An exposed β-strand poses a chemical problem for a binder. Its backbone offers hydrogen bonds, but water satisfies those too, so a partner must also suit the greasy, polar and charged side chains around it. Here such a strand belongs to an alpha/beta hydrolase from Pseudomonadota, and the partner is a 92-residue minibinder.

Target sequence: MKTSMPRALLALFCLLASLAHAAPNSILHRPYDLDTGHGVLRGSLLLPRSAVPPPVVLLVAGSGPTDRDGNNPVGGNNRYLLRLAEALAERGIASVRYDKRGVARSLAAAPREEDLSVGAYVDDVVAWSERLARDPRFSRLILVGHSEG

Starting binder: SERLKAERFAEVLAERVRRALGEDVYSVDSDVVDNHVNVTINDRDGGETIIEVSINFANFDLSDEEQVDAVIDDEISIILSMLELDELEAAR

Here is the predicted structure of the unmutated complex.
């Protein structure tokens, strides 16, 4: 059990919210995929309208077959990560979520179970981070990971 | 009556998006949920969603036709910009 994660996530949200400006009139939702060269990771971008480039949060789903929205075929469909992304967007903070390699719409990125490793998951996070850090639509990148339990 | 105005706004927005994009490649749907108008642009062949825009209509006066038109023009401009970027990435 991560005793400090709820506090850290809440503190991060409060800090980011303190940087927010007026609520946006609209939020754009779209697929946002990453071709790693050894598989395509399917993702979603929530981009609030902003006069200046907003910060972007990369939301990484916890362990298990948990999809980009926080739904898990075994653990239930509570949409936790989607709800967080929507709350951030209401405060002018963009977010990117993705289905981890071998999960949901990224299933084809790991055609064999042996293609899955901790190293591959870490490399995927690094690849997303590099993509987002270079994107001029965002002023800064913030990584947020969640573990179940 | 506010719901009816929101539904009219959604239909007008969807129709203007259809005219701006053409319907050969994309289909456009709209709905109203709570205080939001949602417009979804889909790939006509596969039905995959390309872009969805959610507009909180509590933030402006749906009876002000000039304000409504300005909002619609802004949303169309954003949609076109996103699709242009997709074309540039695909073309190299």
């Amino acid at each position: 059990m991560k005793t400090s994660m709820p506090r850290a996530l809440l503190a991060l949200f409060c800090l980011l919210a303190s940087l927010a400006h007026a609520a946006p009139n609209s939020i754009l939702h779209r697929p946002y995929d990453l071709d790693t060269g050894h598989g395509v990771l399917r993702g979603s971008l929530l981009l609030p309208r902003s006069a200046v480039p907003p910060p972007v949060v990369l939301l990484v789903a916890g362990s298990g077959p948990t999809d980009r929205d926080g739904n898990n075929p075994v653990g239930g469909n509570n949409r936790y990560l989607l709800r967080l992304a929507e709350a951030l967007a209401e405060r002018g903070i963009a977010s990117v979520r993705y289905d981890k390699r071998g999960v949901a719409r990224s299933l084809a990125a790991a055609p064999r179970e042996e293609d899955l490793s901790v190293g591959a998951y870490v490399d995927d996070v690094v690849a997303w981070s590099e993509r987002l850090a270079r994107d001029p639509r965002f002023s800064r990148l913030i990584l947020v990971g969640h573990s179940e339990g | 009556s506010e719901r009816l105005k929101a539904e009219r706004f959604a239909e007008v927005l969807a129709e203007r998006v259809r005219r701006a994009l053409g319907e050969d490649v994309y289909s456009v749907d709209s709905d109203v949920v709570d205080n939001h108008v949602n417009v979804t642009i889909n790939d006509r062949d596969g039905g995959e969603t390309i872009i969805e825009v959610s507009i909180n209509f509590a933030n402006f006066d749906l009876s002000d036709e000039e304000q409504v038109d300005a909002v619609i023009d802004d949303e169309i401009s954003i949609i076109l910009s996103m699709l242009e970027l997709d074309e540039l990435e695909a073309a190299r």

All structures here are predictions, and each change is judged from the computed interface rather than by measurement.

The binder's third strand pairs with the target's strand around Ile27 and His29, while its second helix lies over the target's Leu28, Arg30 and Arg49. Every step makes swaps in the reference, the best binder so far.

## Step 1: Glu52Tyr

With Glu52Tyr, the binder is predicted to bind more weakly. Glu52, in the pairing strand, hydrogen-bonds backbone to backbone with the target's His29 and rests against that residue. The tyrosine variant has no reliable docking, perhaps because a rigid ring is hard to fit there.

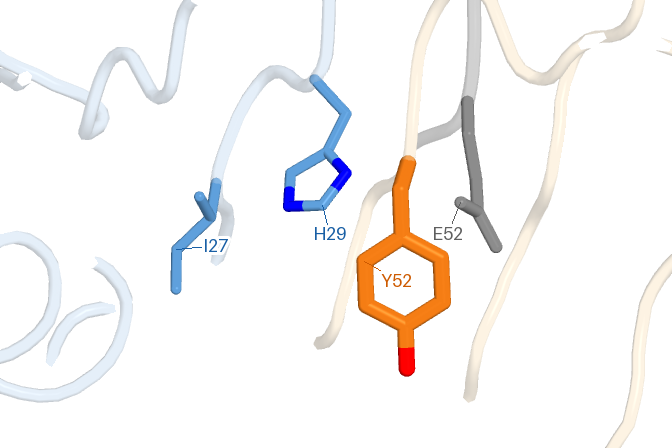
Glu52Tyr near the target's Ile27 and His29, with the old side chain gray, the new one orange and target residues blue. Each close-up shows one of several predicted models, with close polar atoms joined by dashes; the discussion ignores those that don't recur across predictions.

## Step 2: Thr49Val, Glu52Leu and Asn59Lys

Together, Thr49Val, Glu52Leu and Asn59Lys give weaker predicted binding. Loop residue Thr49 only grazes the target's Pro31, as Asn59 does its Pro24 and Asn25, while Glu52 pairs with its His29. The variant's placement is uncertain, and no single swap can be blamed.

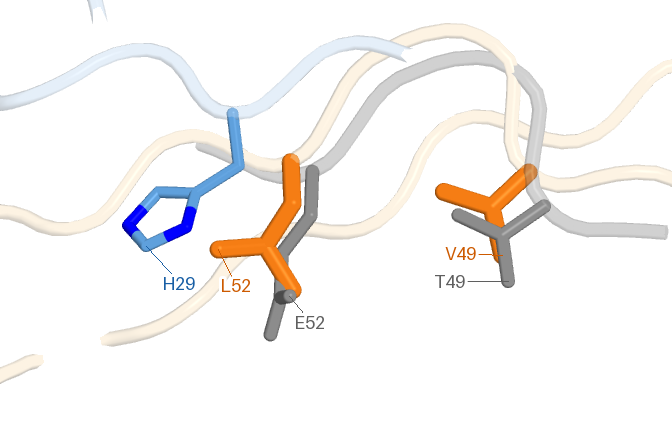
Glu52Leu and Thr49Val, shown with the target's His29.

## Step 3: Glu75Tyr

Glu75Tyr is predicted to bind more weakly. From the second helix, Glu75 hydrogen-bonds to the target's Ser26 and forms a salt bridge with its Arg49. Tyrosine cannot supply that charge, which may be why no convincing complex emerges.

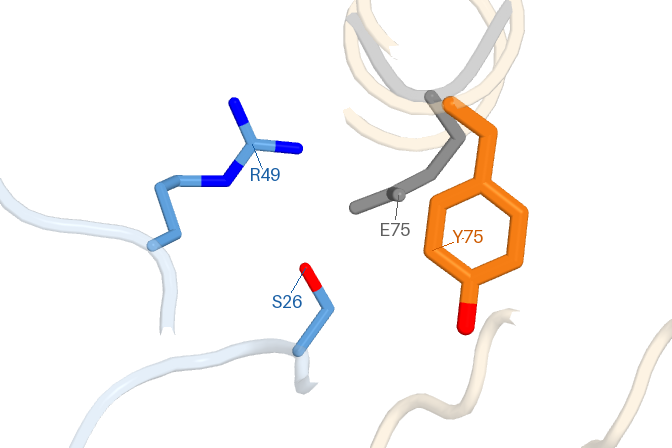
Glu75Tyr, laid onto the earlier design's pose, beside the target's Ser26 and Arg49.

## Step 4: Ile50Thr

After Ile50Thr, predicted binding is weaker. Ile50, in the pairing strand, merely brushes the target's Arg30 and Pro31, yet the smaller, more polar threonine leaves the docking unresolved. Such light contacts do not explain the result.

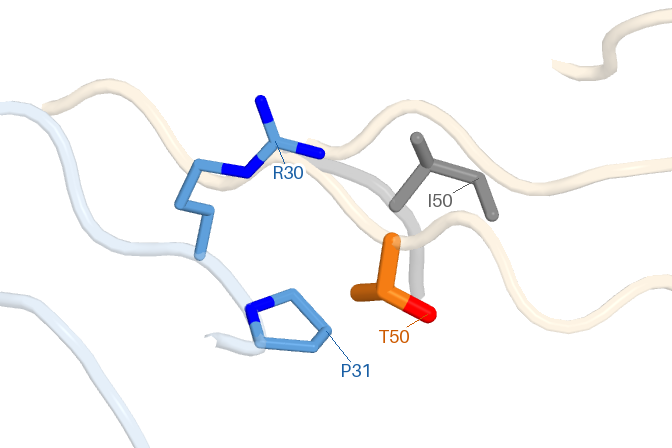
Ile50Thr, laid onto the earlier design's pose, near the target's Arg30 and Pro31.

## Step 5: Ser54Thr

Ser54Thr is predicted to bind more tightly and becomes the reference. Both residues pair through the backbone with the target's Ile27, and the binder's Ile78 loses its packing on the target's Arg49, so the contacts show no obvious gain. Threonine's branched side chain favors β-strands and may steady the pairing edge.

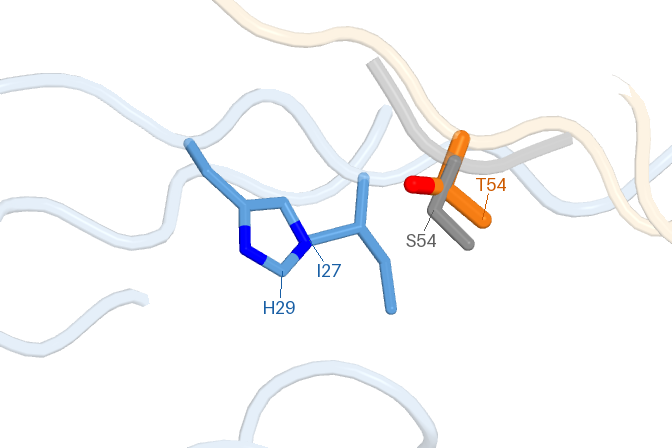
Ser54Thr beside the target's Ile27 and His29.

## Step 6: Glu52Leu

On its own, Glu52Leu weakens predicted binding. Leucine keeps the backbone bond to the target's His29 and adds packing there, and the binder's Glu48 gains a salt bridge to the target's Arg105. However, Val53 and Ile55 lose their packing on the target's Leu28 and Pro24, respectively. Losses along the strand may outweigh the gains.

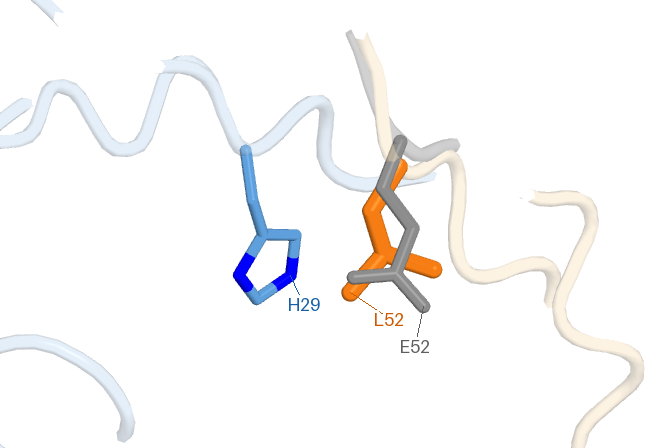
Glu52Leu next to the target's His29.

## Step 7: Leu85Ile

The Leu85Ile variant is predicted to bind more weakly. Leu85, in the second helix, lies against the target's Arg137, whereas isoleucine makes no lasting contact. Elsewhere, Glu48 and Ile78 gain contacts, but Ile55 leaves the target's Pro24 and Glu75 loses its salt bridge to the target's Arg49. Branching nearer the backbone probably suits both the reach and the helix less well.

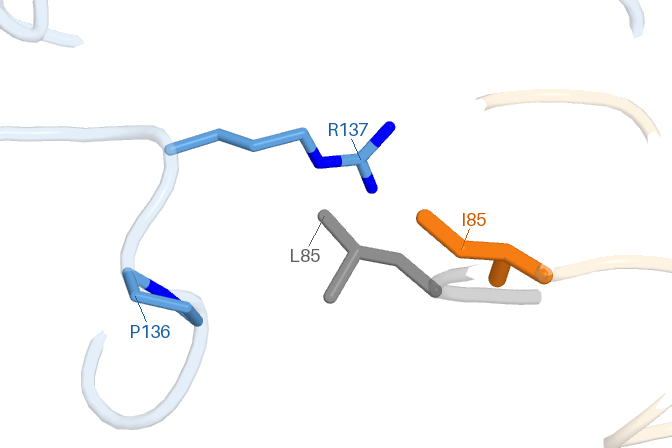
Leu85Ile near the target's Pro136 and Arg137.

## Step 8: Glu52Leu, Ile55Thr and Ile78Ala

Combining Glu52Leu, Ile55Thr and Ile78Ala tightens predicted binding, and all three enter the reference. Leu52 adds packing on the target's His29. Strand residue Thr55 keeps isoleucine's contact with the target's Ser26 but not its Pro24. In the helix, Ala78 nestles against the target's Leu28 and Arg49, where isoleucine only skimmed Leu28.

The interface also shifts. Thr54 now packs on and hydrogen-bonds to the target's His29, and Asn59 bonds to the backbone of its Pro24. Phe60 and Val71 leave that proline, and Ile51 leaves the target's Leu28. Smaller side chains may let the binder settle closer, but no swap earns individual credit. Leu52 alone was unfavorable, so its value here is uncertain.

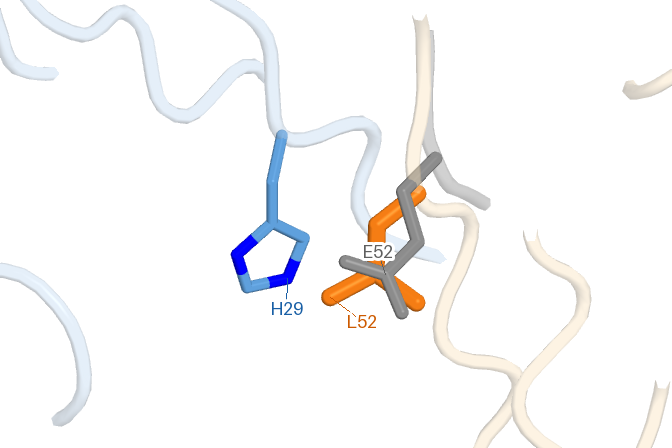
Glu52Leu beside the target's His29.

## Step 9: His36Arg, Asn59Gly and Val71Met

With His36Arg, Asn59Gly and Val71Met, the binder is predicted to bind far more weakly. His36, in the second strand, hydrogen-bonds to the target's Glu90. Asn59 bonds to the target's Pro24 backbone and, like Val71, packs on its Asn25. The swaps alter all these sites at once and leave no dependable docking, so their effects cannot be separated.

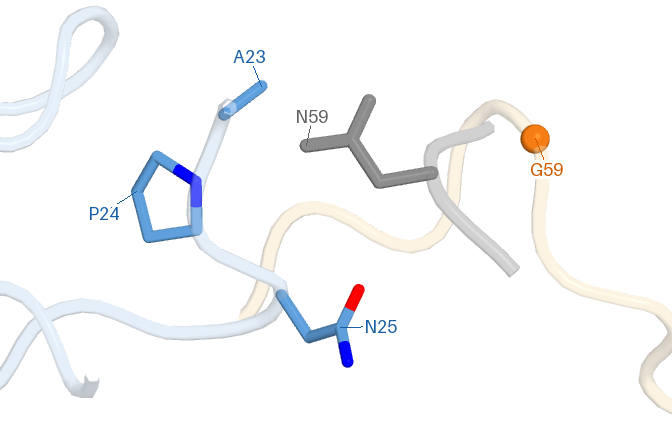
Asn59Gly, laid onto the earlier design's pose, by the target's Ala23, Pro24 and Asn25.

## Step 10: Leu52Phe, Asn59Met and Ala78Glu

Predicted binding becomes much weaker with Leu52Phe, Asn59Met and Ala78Glu. A ring replaces the leucine on the target's His29, methionine lacks the amide suited to bonding with its Pro24 backbone, and a larger, charged residue replaces the alanine on its Leu28 and Arg49. Any of these could account for the lack of a settled complex.

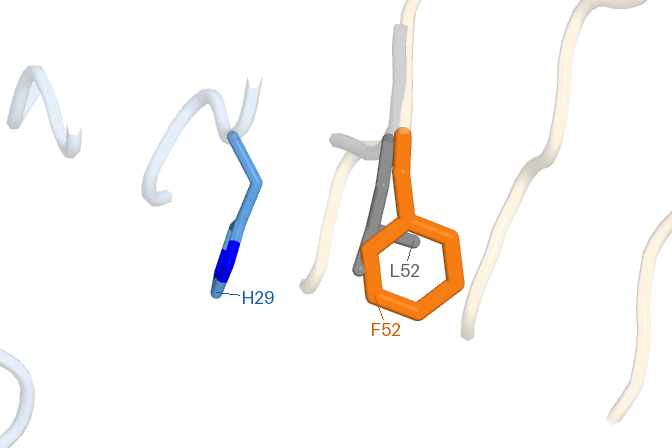
Leu52Phe beside the target's His29.

## Step 11: Val71Ala

Val71Ala is predicted to bind far more weakly. Val71, in the second helix, packs on the target's Asn25, and the alanine variant cannot be placed with confidence. Valine's extra bulk probably supports this end of the interface, the binder's own fold, or both.

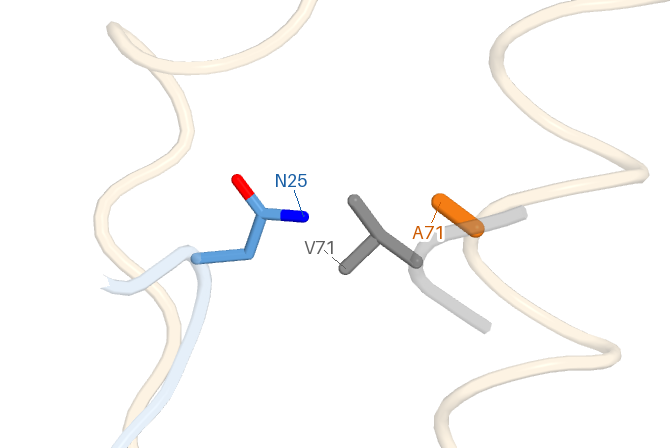
Val71Ala near the target's Asn25.

## Step 12: Asp74Asn

Asp74Asn makes predicted binding much weaker. The helix's salt bridge to the target's Arg49 becomes a simple hydrogen bond. Because the two side chains are nearly the same shape, the negative charge is most likely what matters.

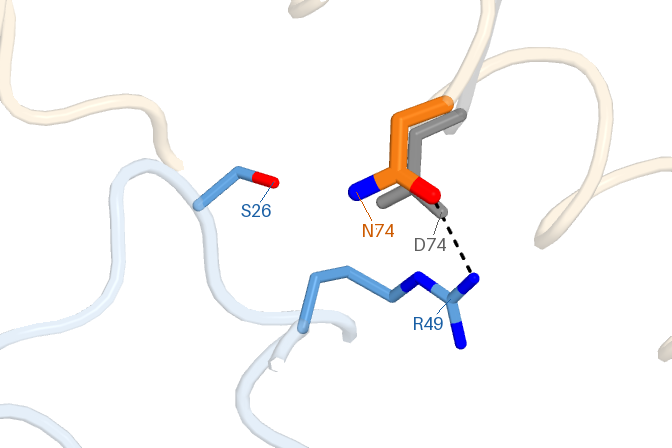
Asp74Asn near the target's Ser26 and Arg49.

## Step 13: Ile79Tyr

For Ile79Tyr, the prediction is far weaker binding. Ile79 hardly reaches the target's Leu28, and the variant has no trustworthy docking. The lost contact seems too small to explain this, although tyrosine might crowd the interface or the binder's core.

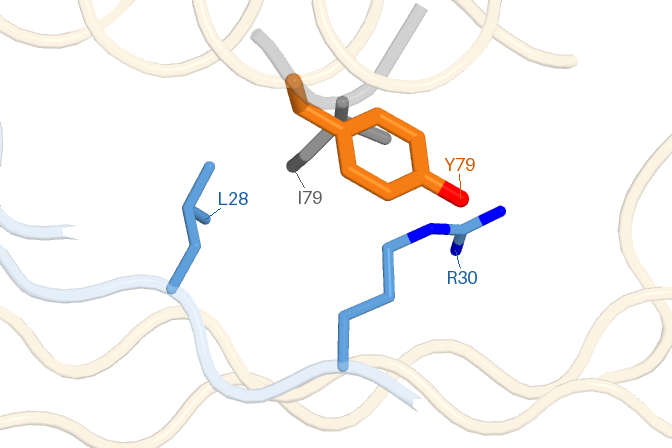
Ile79Tyr near the target's Leu28 and Arg30.

## Step 14: Asn56His, Phe60Ser and Ala78Glu

The combination of Asn56His, Phe60Ser and Ala78Glu is predicted to bind much more weakly. Asn56 pairs through its backbone with the target's Asn25, loop residue Phe60 leans on that asparagine, and Ala78 meets the target's Leu28 and Arg49. No clear complex remains. Glu78 has now appeared in two unfavorable combinations despite the nearby arginine, but neither isolates it.

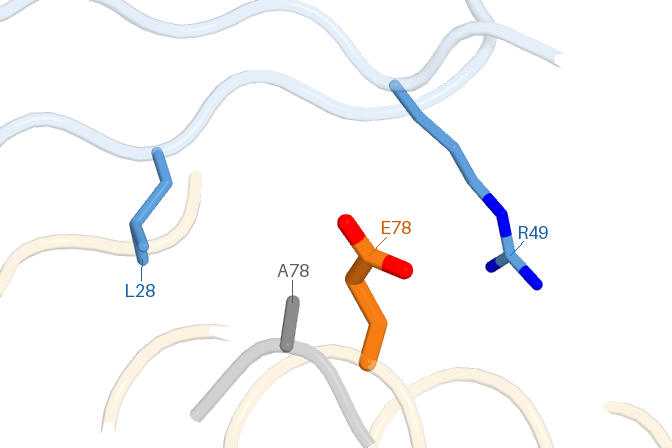
Ala78Glu beside the target's Leu28 and Arg49.

## Step 15: Met82Glu

With Met82Glu, the binder is predicted to bind more tightly, and the swap joins the reference. From the second helix, methionine packs on the target's Leu28 and Arg30. Glutamate gives up Leu28 but still lies along Arg30, forming salt bridges to it and to the target's Arg137. That same Arg30 also gains a backbone hydrogen bond from the binder's Ile50 and packing from Ile51. An acid appears to suit this positive patch better than a greasy chain.

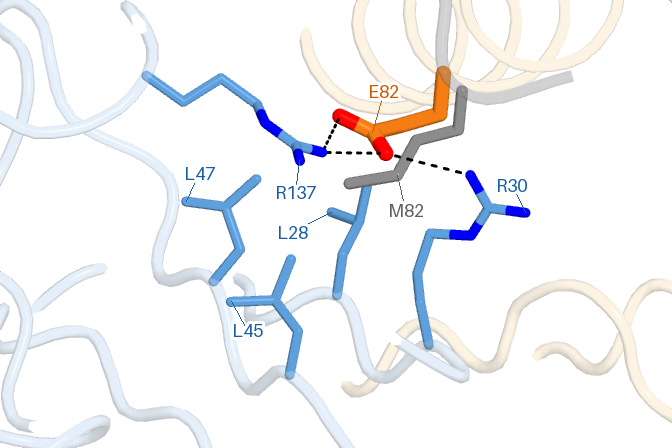
Met82Glu among the target's Leu28, Arg30, Leu45, Leu47 and Arg137.

## Step 16: Val53Ile

Val53Ile leaves predicted binding about the same, so the reference keeps valine. Isoleucine retains the strand's packing on the target's Leu28 and also reaches its Ser26. Glu82 replaces Ala78 in touching that leucine, while Ile50 and Ile51 lose their hold on the target's Arg30. The gains and losses seem to cancel.

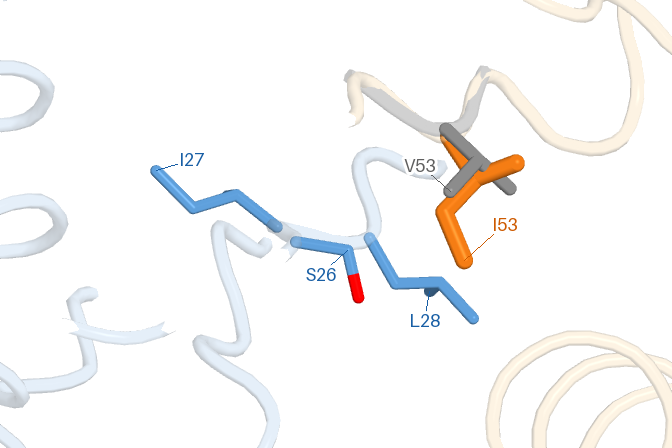
Val53Ile beside the target's Ser26, Ile27 and Leu28.

## What this target wants

The best design comes from step 15 and carries Glu52Leu, Ser54Thr, Ile55Thr, Ile78Ala and Met82Glu. It is predicted to bind far more tightly than the starting binder, with a confidently modelled interface.

Final binder: SERLKAERFAEVLAERVRRALGEDVYSVDSDVVDNHVNVTINDRDGGETIILVTTNFANFDLSDEEQVDAVIDDEISAILSELELDELEAAR

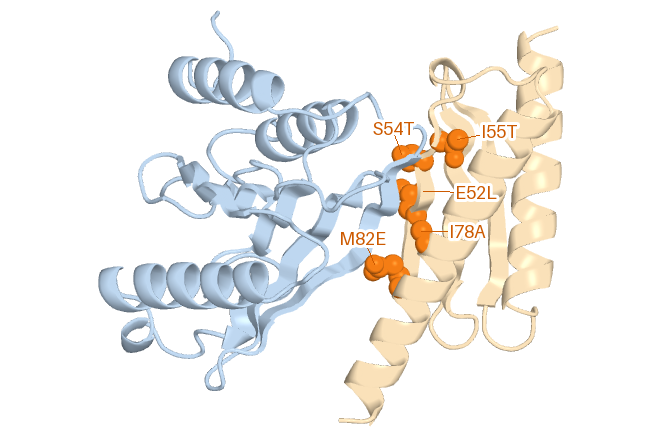
The final complex, with the target pale blue, the binder pale orange and side chains that differ from the start as orange spheres.

The predictions favor a strand whose positions 52, 54 and 56 pair with the backbone of the target's His29, Ile27 and Asn25. Threonine is preferred to serine at 54, and valine or isoleucine at 53 covers the target's Leu28. Leu52 is supported only in the company of Thr55 and the small Ala78.

On the helix, they favor acids facing the target's arginines: Asp74 at Arg49, Glu82 at Arg30 and Arg137, and the untested Asp86 at Arg30. Leu85 supplies packing on the target's Arg137. At the edges, Val71, Phe60 and Asn59 surround the target's Asn25, and His36 bonds to its Glu90, though of these only Val71 was tested alone.

The predictions argue against tyrosine at binder positions 52, 75 and 79, neutralizing Asp74, shrinking Val71, threonine at 50 and isoleucine at 85. Glutamate at 78 is suspect too, so acids are best placed where they demonstrably reach an arginine in the model.